Student: What surface does this 92-residue minibinder cover on its target, bacterial alkyl hydroperoxide reductase C?

The target sequence is MKTVNKILFLSLVISLLSCSNAEQTEKNTLPVQTLIGTNIPSLTLDAYHKGTIKKVSLQSYKGKWLILFFYPGDFTFVCPTELRELSQFYEDFRSDNAEVLSISTDSVYVHKAWKESSESLKQVTFPMLSDRTAKLSKALGVYDENTGEALRASFIVNPDGIIVAYEIHDPSIGRSAGELLRKLDAAIAVYKGGGGLCPAGWKKGDPLIKPIQ

The starting binder is PRKFDADVSGIESMEELFALFREYEALLKRYMAGEMSLEEAYEVIEVLVKIAAKSWKLGGPEAQELIRLFKAIVAEFERYVAEKEREERRRQ

Co-folded model of the target and the binder:
């Protein structure tokens, strides 16, 4: 057996040992905790936006509403239907003084290739963020370690940087951009409304409930 | 069955794809030889983006596997770019 083959074999054995040790080091023992009322993390990510690659700081959106729209990945079948629908509502989000950021763990160059090759994405003009390190997905509890992908998750962040509503879906269940917008409008009404509450099924223009005493 | 309009369009797209693969191969040879510059590393990523986009548009039974390979290869060159940029900063 050649010396190179012995070195390769030894490297393989070491890798297997390291993998086995990593699998046994830790289980998540913390109780499930809501993200409602917490601040989004202070991160800067690469983004593909309007034909360019740029850095996006999440802190720069303070003073605006923010939608964080996580999806499993580029070059898939359900994700483009969601992003196309989201793009159809984008001007409504912007009229609410909200920004929309889509997020996956794909490279920003994968975002570029996908946008350039997919007819359903031609109208997408919101920034597409690359969470390559999964720091944001992990911080928000939407990273799937088995796949290396984010779950289908949407977060509504108020102008103070605080999460006020979110949804998390199994990857086989697409989301509704119209319902996301309805939730944003409700969150805005509550934020502005001096202690008023949005009842079930509240739509933009409906009255708020004012608690007695 | 004759699909002349589709055949002409498909032939042009395949020719463009082959030209991109040849361009990638030339850049890959420089990478394997340890001779790839930072500019060439960005160039190979751009070529890979074009290959992935055209392969996805063309479709076919192996499009998913080609995209999987594209994602892995671009990650390798992203690491190479990061290393080269650190080296350039150290020289200054």

Tutor: Its second and third helices cover a target helix bearing Y109, V110, K112, A113 and S117, plus loops carrying F75, D106, S107 and R132. All structures and outcomes here are computed, so experiments might show otherwise. Each trial modifies the best design so far, called the template.

Student: Binder A53 grazes target A113 and S117, while W56 rests against target F75 and S117. If A53F and W56L are made, does binding suffer?

Tutor: Yes, predicted binding suffers. The binder shifts, with F53 against target F75, W114, S117 and S118, and L56 against target F75 and F77. Binder I45 loses target Y109, among other changes. The redistributed bulk may displace helix 2, so the template stays.

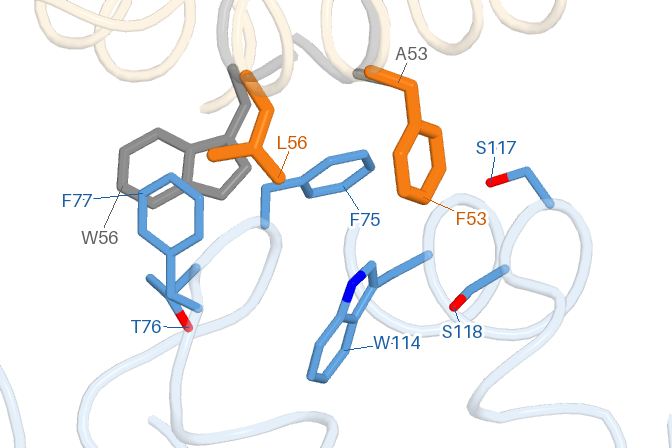
W56L and A53F near target F75, W114 and S117, with the old binder laid onto the new pose, old side chains gray, new ones orange and target residues blue. Throughout, dashed lines are the polar contacts of just the one model drawn; only those that persist from model to model count as bonds in the text.

Student: Binder K71 hydrogen-bonds to the target's D74 backbone, forms a salt bridge with D106 and touches V110. Binder A75 skims target R132. Is it true that K71R with A75G leaves binding unaffected?

Tutor: No, predicted binding drops sharply, and no reliable pose emerges. Arginine may fit the lysine's site poorly, or glycine may loosen helix 3.

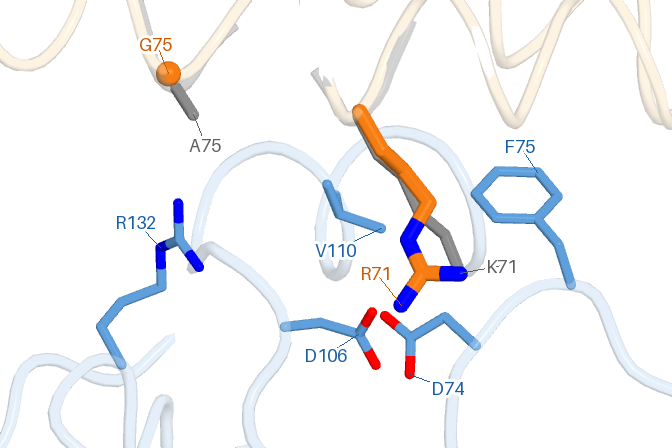
K71R and A75G laid onto the earlier pose, near target D74, D106 and R132.

Student: What does A53N with K71V do to affinity, replacing the lightly engaged alanine and that same lysine?

Tutor: It leaves predicted affinity about the same. V71 keeps only target V110, but in a shifted pose N53 hydrogen-bonds to the target's E116 backbone, and W56 to target S118. These gains may offset the lysine's lost bonds. Neither replacement is kept.

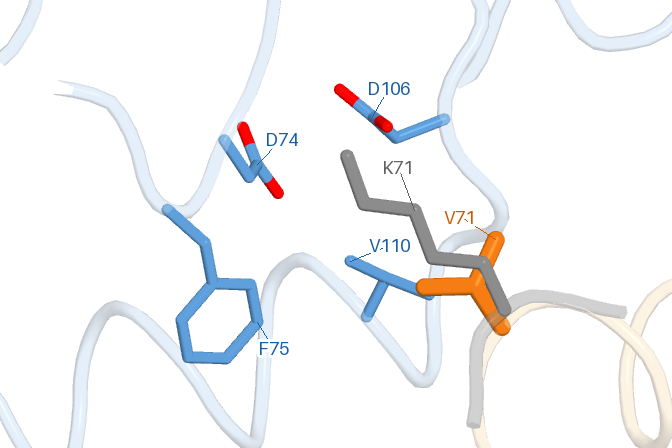
K71V beside target D74, D106 and V110.

Student: Binder E39 has no lasting target contact, and W56 lies against target F75 and S117. How would you classify E39D with W56Y?

Tutor: Strongly affinity-reducing in the prediction, with no dependable pose. Tyrosine may not substitute for the larger tryptophan, or aspartate may weaken helix 2.

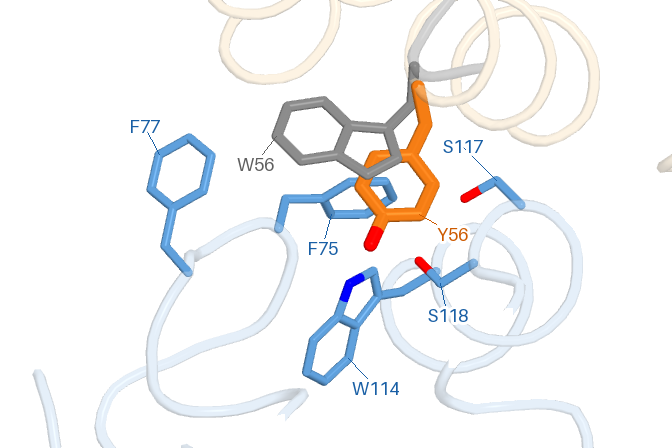
W56Y laid onto the earlier pose, near target F75, W114 and S117.

Student: Binder Y24 makes no steady contact, while I45 leans on target Y109. In which direction do Y24R and I45A push binding?

Tutor: Far upward, by prediction, and this becomes the template. R24 has no steady contact either, and A45 still touches Y109. The pose shifts, bringing binder F70 and F77 onto Y109 and A53 onto target A113. The smaller alanine plausibly lets the helices settle around the tyrosine, though an indirect contribution from R24 cannot be excluded.

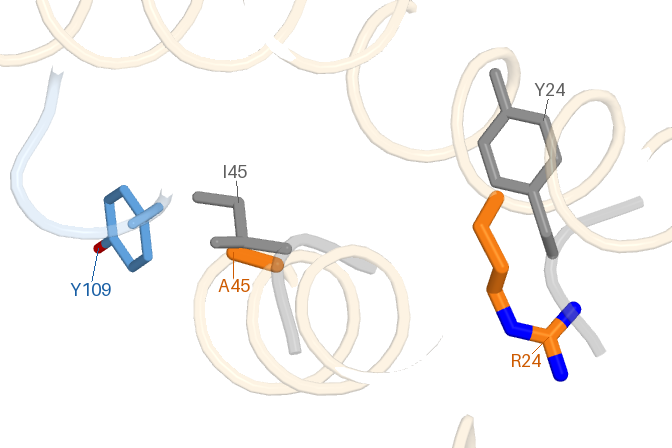
I45A and Y24R, shown with target Y109.

Student: Binder I67 touches target F75, and F70 now meets target Y109, V110 and A113. Say whether I67V with F70I raises binding.

Tutor: It doesn't; predicted binding falls greatly, and the binder's placement becomes uncertain. Both side chains shrink, probably leaving the hydrophobic center underfilled.

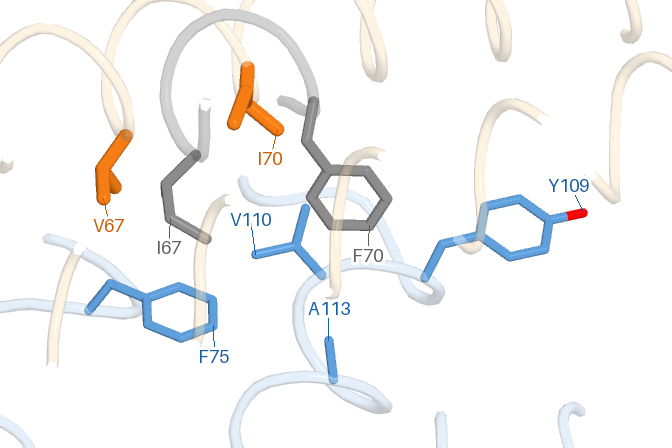
F70I and I67V near target F75, Y109, V110 and A113.

Student: Binder E78 hydrogen-bonds to target S107, touches Y109 and forms a salt bridge with R132. If E78F is combined with I67W, beside target F75, does binding suffer?

Tutor: Yes, modelled binding suffers badly, without a trustworthy pose. Phenylalanine cannot make the glutamate's polar bonds, and tryptophan may crowd F75. Either could be responsible.

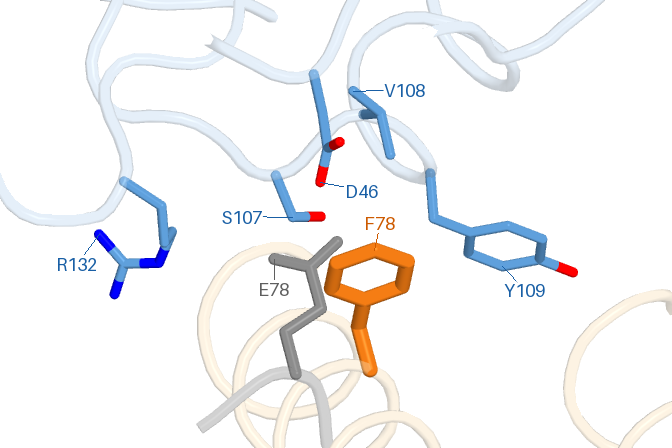
E78F near target S107, Y109 and R132.

Student: Binder E46 pairs with the charge of target K112, and W56 still meets target F75 and S117. Is binding unaffected by E46D with W56Y?

Tutor: No, it is predicted to drop steeply. Binder D46 keeps the salt bridge, and Y56 touches target F75, W114, S117 and S118, although A53 loses target A113. These contacts do not readily explain so large a loss.

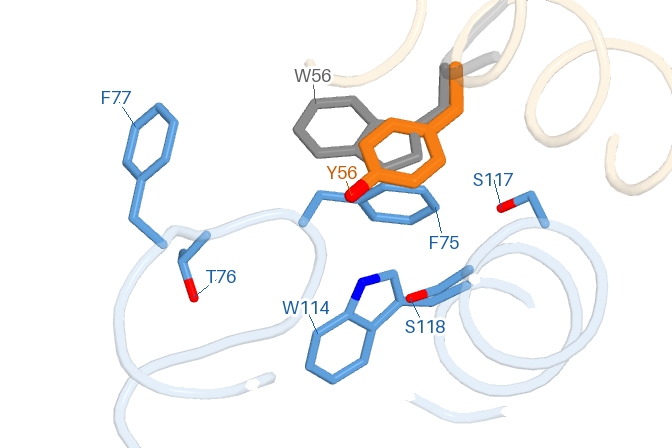
W56Y among target F75, W114, S117 and S118.

Student: Binder E78 bonds with target S107 and R132, while binder R79 puts a like charge near R132. What do E78Q and R79Y do to affinity?

Tutor: Computed affinity hardly moves, and the template stays. Q78 gives up the salt bridge but hydrogen-bonds to target S130 and the V108 backbone. Y79 has no steady contact. New bonds and reduced repulsion may balance the loss.

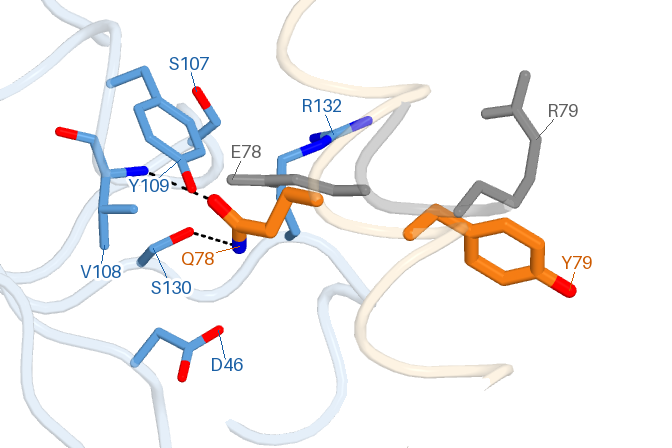
E78Q and R79Y near target S107, V108, S130 and R132.

Student: Binder Y42 only brushes target Y109, while E78 engages target S107, Y109 and R132. Is Y42E with E78D enhancing, reducing or neutral?

Tutor: Affinity-enhancing, as predicted, and both replacements enter the template. E42 still only brushes Y109. D78 keeps the S107 hydrogen bond and touches R132, but loses the salt bridge and the Y109 contact. The contacts leave the gain unexplained, and neither replacement can take sole credit.

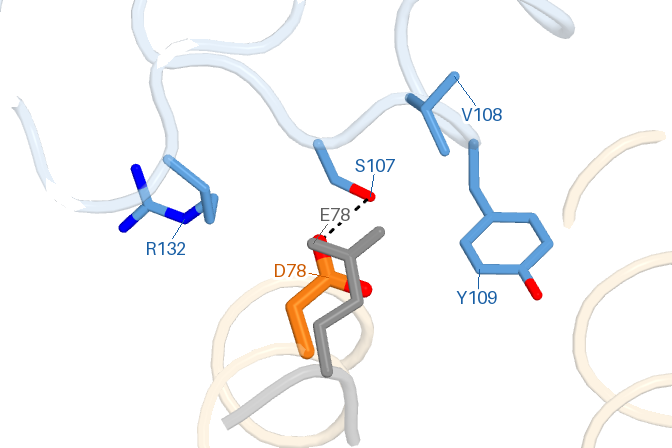
E78D beside target S107, Y109 and R132.

Student: Binder W56 covers target F75 and S117, and F70 covers target Y109, V110 and A113. Which way do W56L and F70Y push binding?

Tutor: Far downward in the prediction. L56 meets target F75 and F77, while Y70 leaves the target helix for F75. As the binder shifts, A45 and V49 lose target Y109, and E46 loses its salt bridge. The added hydroxyl may suit the phenylalanine's site poorly, though losing tryptophan could also drive the shift.

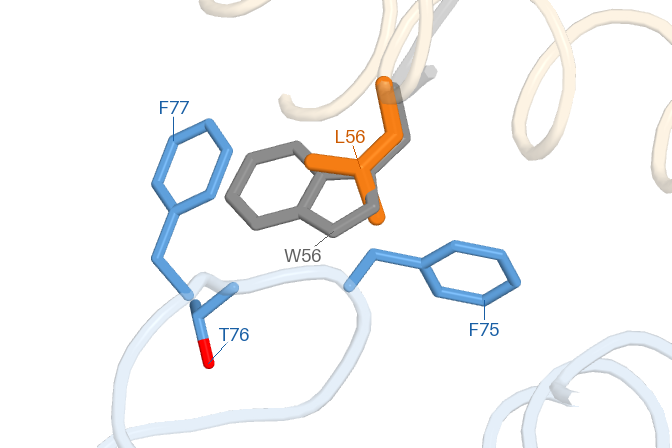
W56L near target F75, T76 and F77, with the old binder laid onto the new pose.

Student: Binder E46 pairs with target K112, and Q64 just reaches target F77. Does E46D with Q64E raise binding?

Tutor: It doesn't; predicted binding is flat, so neither is kept. Binder D46 retains the salt bridge, and E64 has no lasting contact. The shorter acid seems tolerated, which points toward W56Y as the cause of the loss when it accompanies E46D.

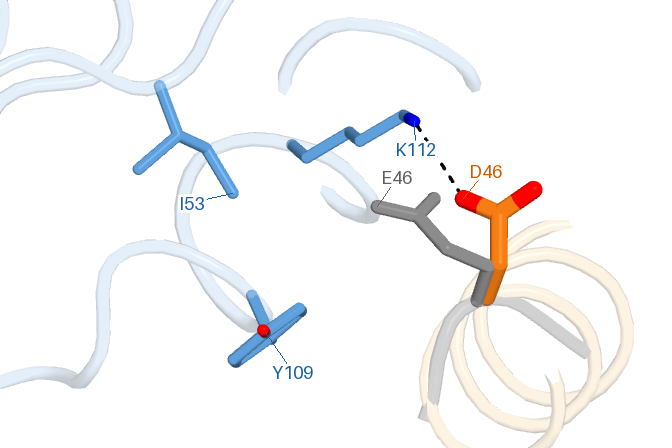
E46D near target I53, Y109 and K112.

Student: Binder F70 sits on target Y109, V110 and A113, and A75 grazes target R132. Would F70Q with A75L hurt binding?

Tutor: Yes, severely, according to the prediction, and no convincing pose remains. A polar amide is probably a poor substitute for a ring on this hydrophobic patch, although leucine's part is not isolated.

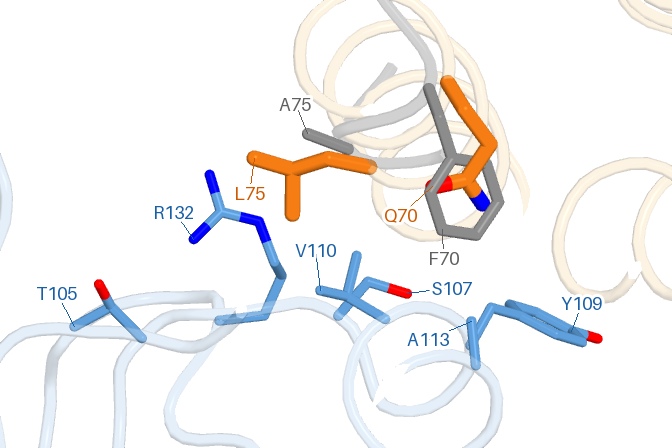
F70Q and A75L laid onto the earlier pose, near target Y109, V110, A113 and R132.

Student: Binder I67 contacts target F75, and the binder's own F77 contacts target Y109. Is it true that I67E with F77I makes no difference?

Tutor: No, expected binding drops heavily, with no reliable placement. Putting a charge against F75 is likely costly, and isoleucine may cover Y109 less well.

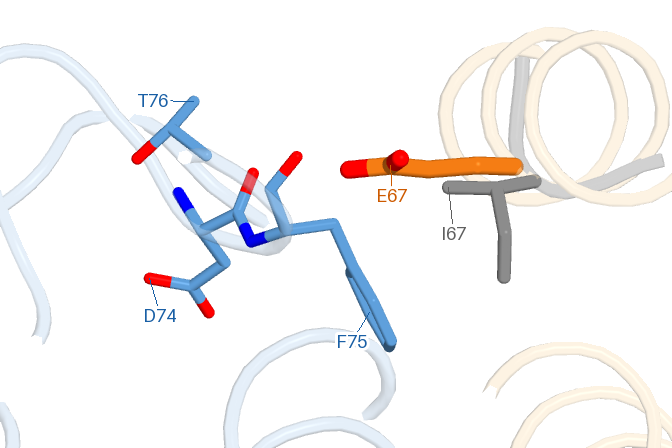
I67E laid onto the earlier pose, near target D74, F75 and T76.

Student: Neither binder A6, in a loop, nor E62, in helix 3, steadily touches the target. What do A6V and E62L do to affinity?

Tutor: They leave predicted affinity essentially alone and are not kept. Neither new residue engages the target, which presumably explains it.

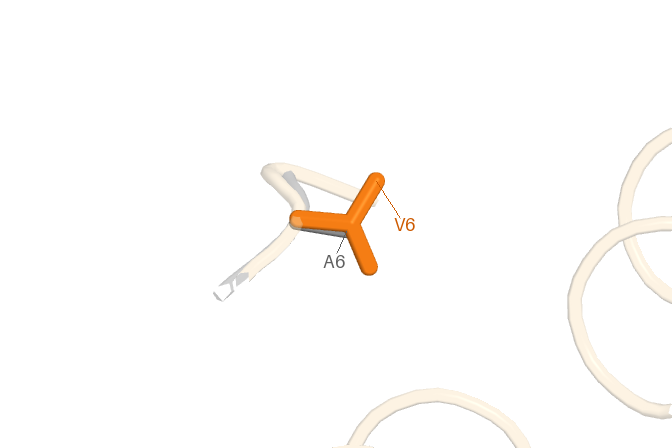
A6V, with no target residue close enough to be drawn.

Student: Binder K57 rests on target S117, and F70 on target Y109, V110 and A113. How do you classify K57N with F70M?

Tutor: As strongly affinity-reducing in the model. N57 scarcely reaches S117, and M70 touches target F75 and V110 but leaves Y109 and A113. Binder A45 also loses Y109. Despite gains elsewhere, including a salt bridge from D78 to target R132, the hold on the target helix appears to loosen.

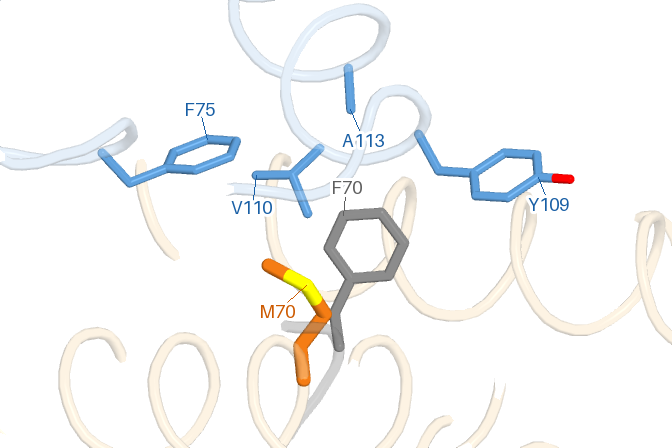
F70M among target F75, Y109, V110 and A113.

Student: Binder K71 bonds with target D74 and D106 and touches F75 and V110, while D78 engages target S107 and R132. In which direction do K71R and D78G move binding?

Tutor: Sharply downward, by prediction. R71 reproduces the lysine's contacts, whereas G78 holds none. Lost contacts or a floppier helix may be the cause. Still, both trials with K71R fare badly, and both add a glycine, so the effects cannot be separated.

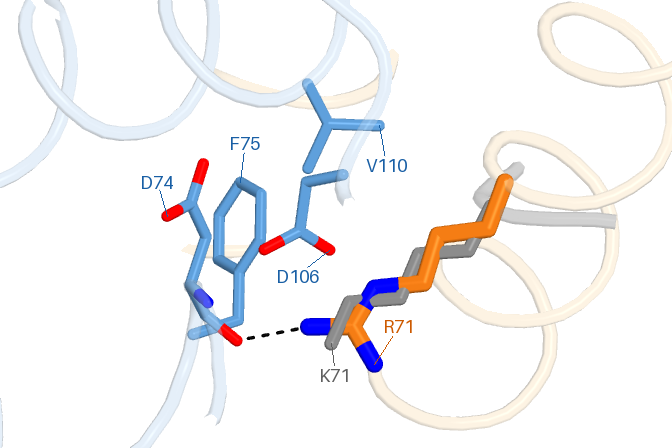
K71R beside target D74, F75, D106 and V110.

Student: Binder M36 lies in a loop without steady target contact, and E46 pairs with target K112. Say whether M36L with E46D raises binding.

Tutor: It doesn't; computed binding stays about level, and the template stands. L36 does not engage the target, and binder D46 keeps the salt bridge, again suggesting that either acid serves. A new bridge from binder E85 to target K55 brings no evident benefit.

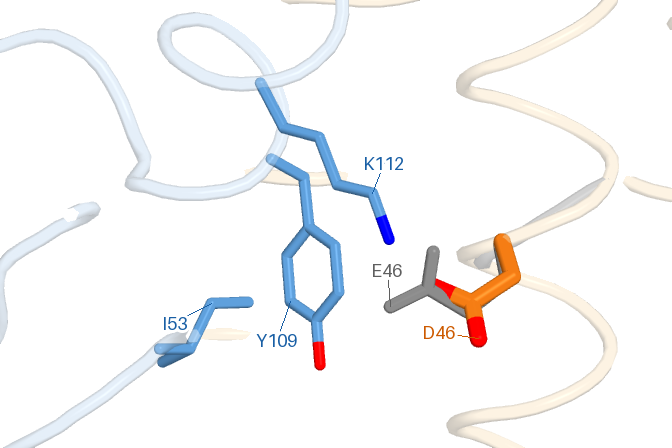
E46D beside target I53, Y109 and K112.

Student: Which design is best overall?

Tutor: The one carrying Y24R, Y42E, I45A and E78D. It has a confidently modelled interface and is predicted to bind far better than the start.

Its sequence is PRKFDADVSGIESMEELFALFREREALLKRYMAGEMSLEEAEEVAEVLVKIAAKSWKLGGPEAQELIRLFKAIVAEFDRYVAEKEREERRRQ

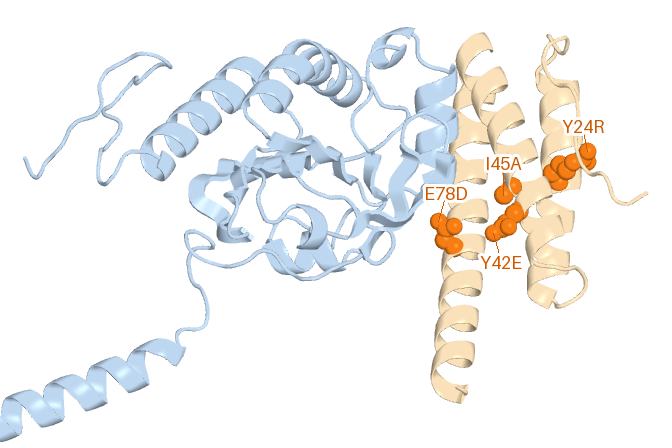
The whole final complex, with the target pale blue, the binder pale orange and side chains that differ from the start as orange spheres.

Student: What does this target want from a binder?

Tutor: The predictions favor a closely fitted hydrophobic center. Binder A45, V49, F70, V74 and F77 surround target Y109, with a small side chain at 45 and phenylalanine at 70, which also reaches target V110 and A113. Tryptophan at 56 and isoleucine at 67 cover target F75.

Around that center, they favor an acid at binder position 46 for target K112, lysine at 71 for target D74 and D106, and a hydrogen-bonding residue such as aspartate at 78, near target S107 and R132. These polar contacts look more exchangeable than the center, and extra salt bridges do not guarantee a gain.

Since the replacements come in pairs, individual causes remain inferences. With that caution, the predictions argue against replacing binder W56, I67 or F70, putting phenylalanine at 78, or introducing glycine along the contacting stretch of helix 3.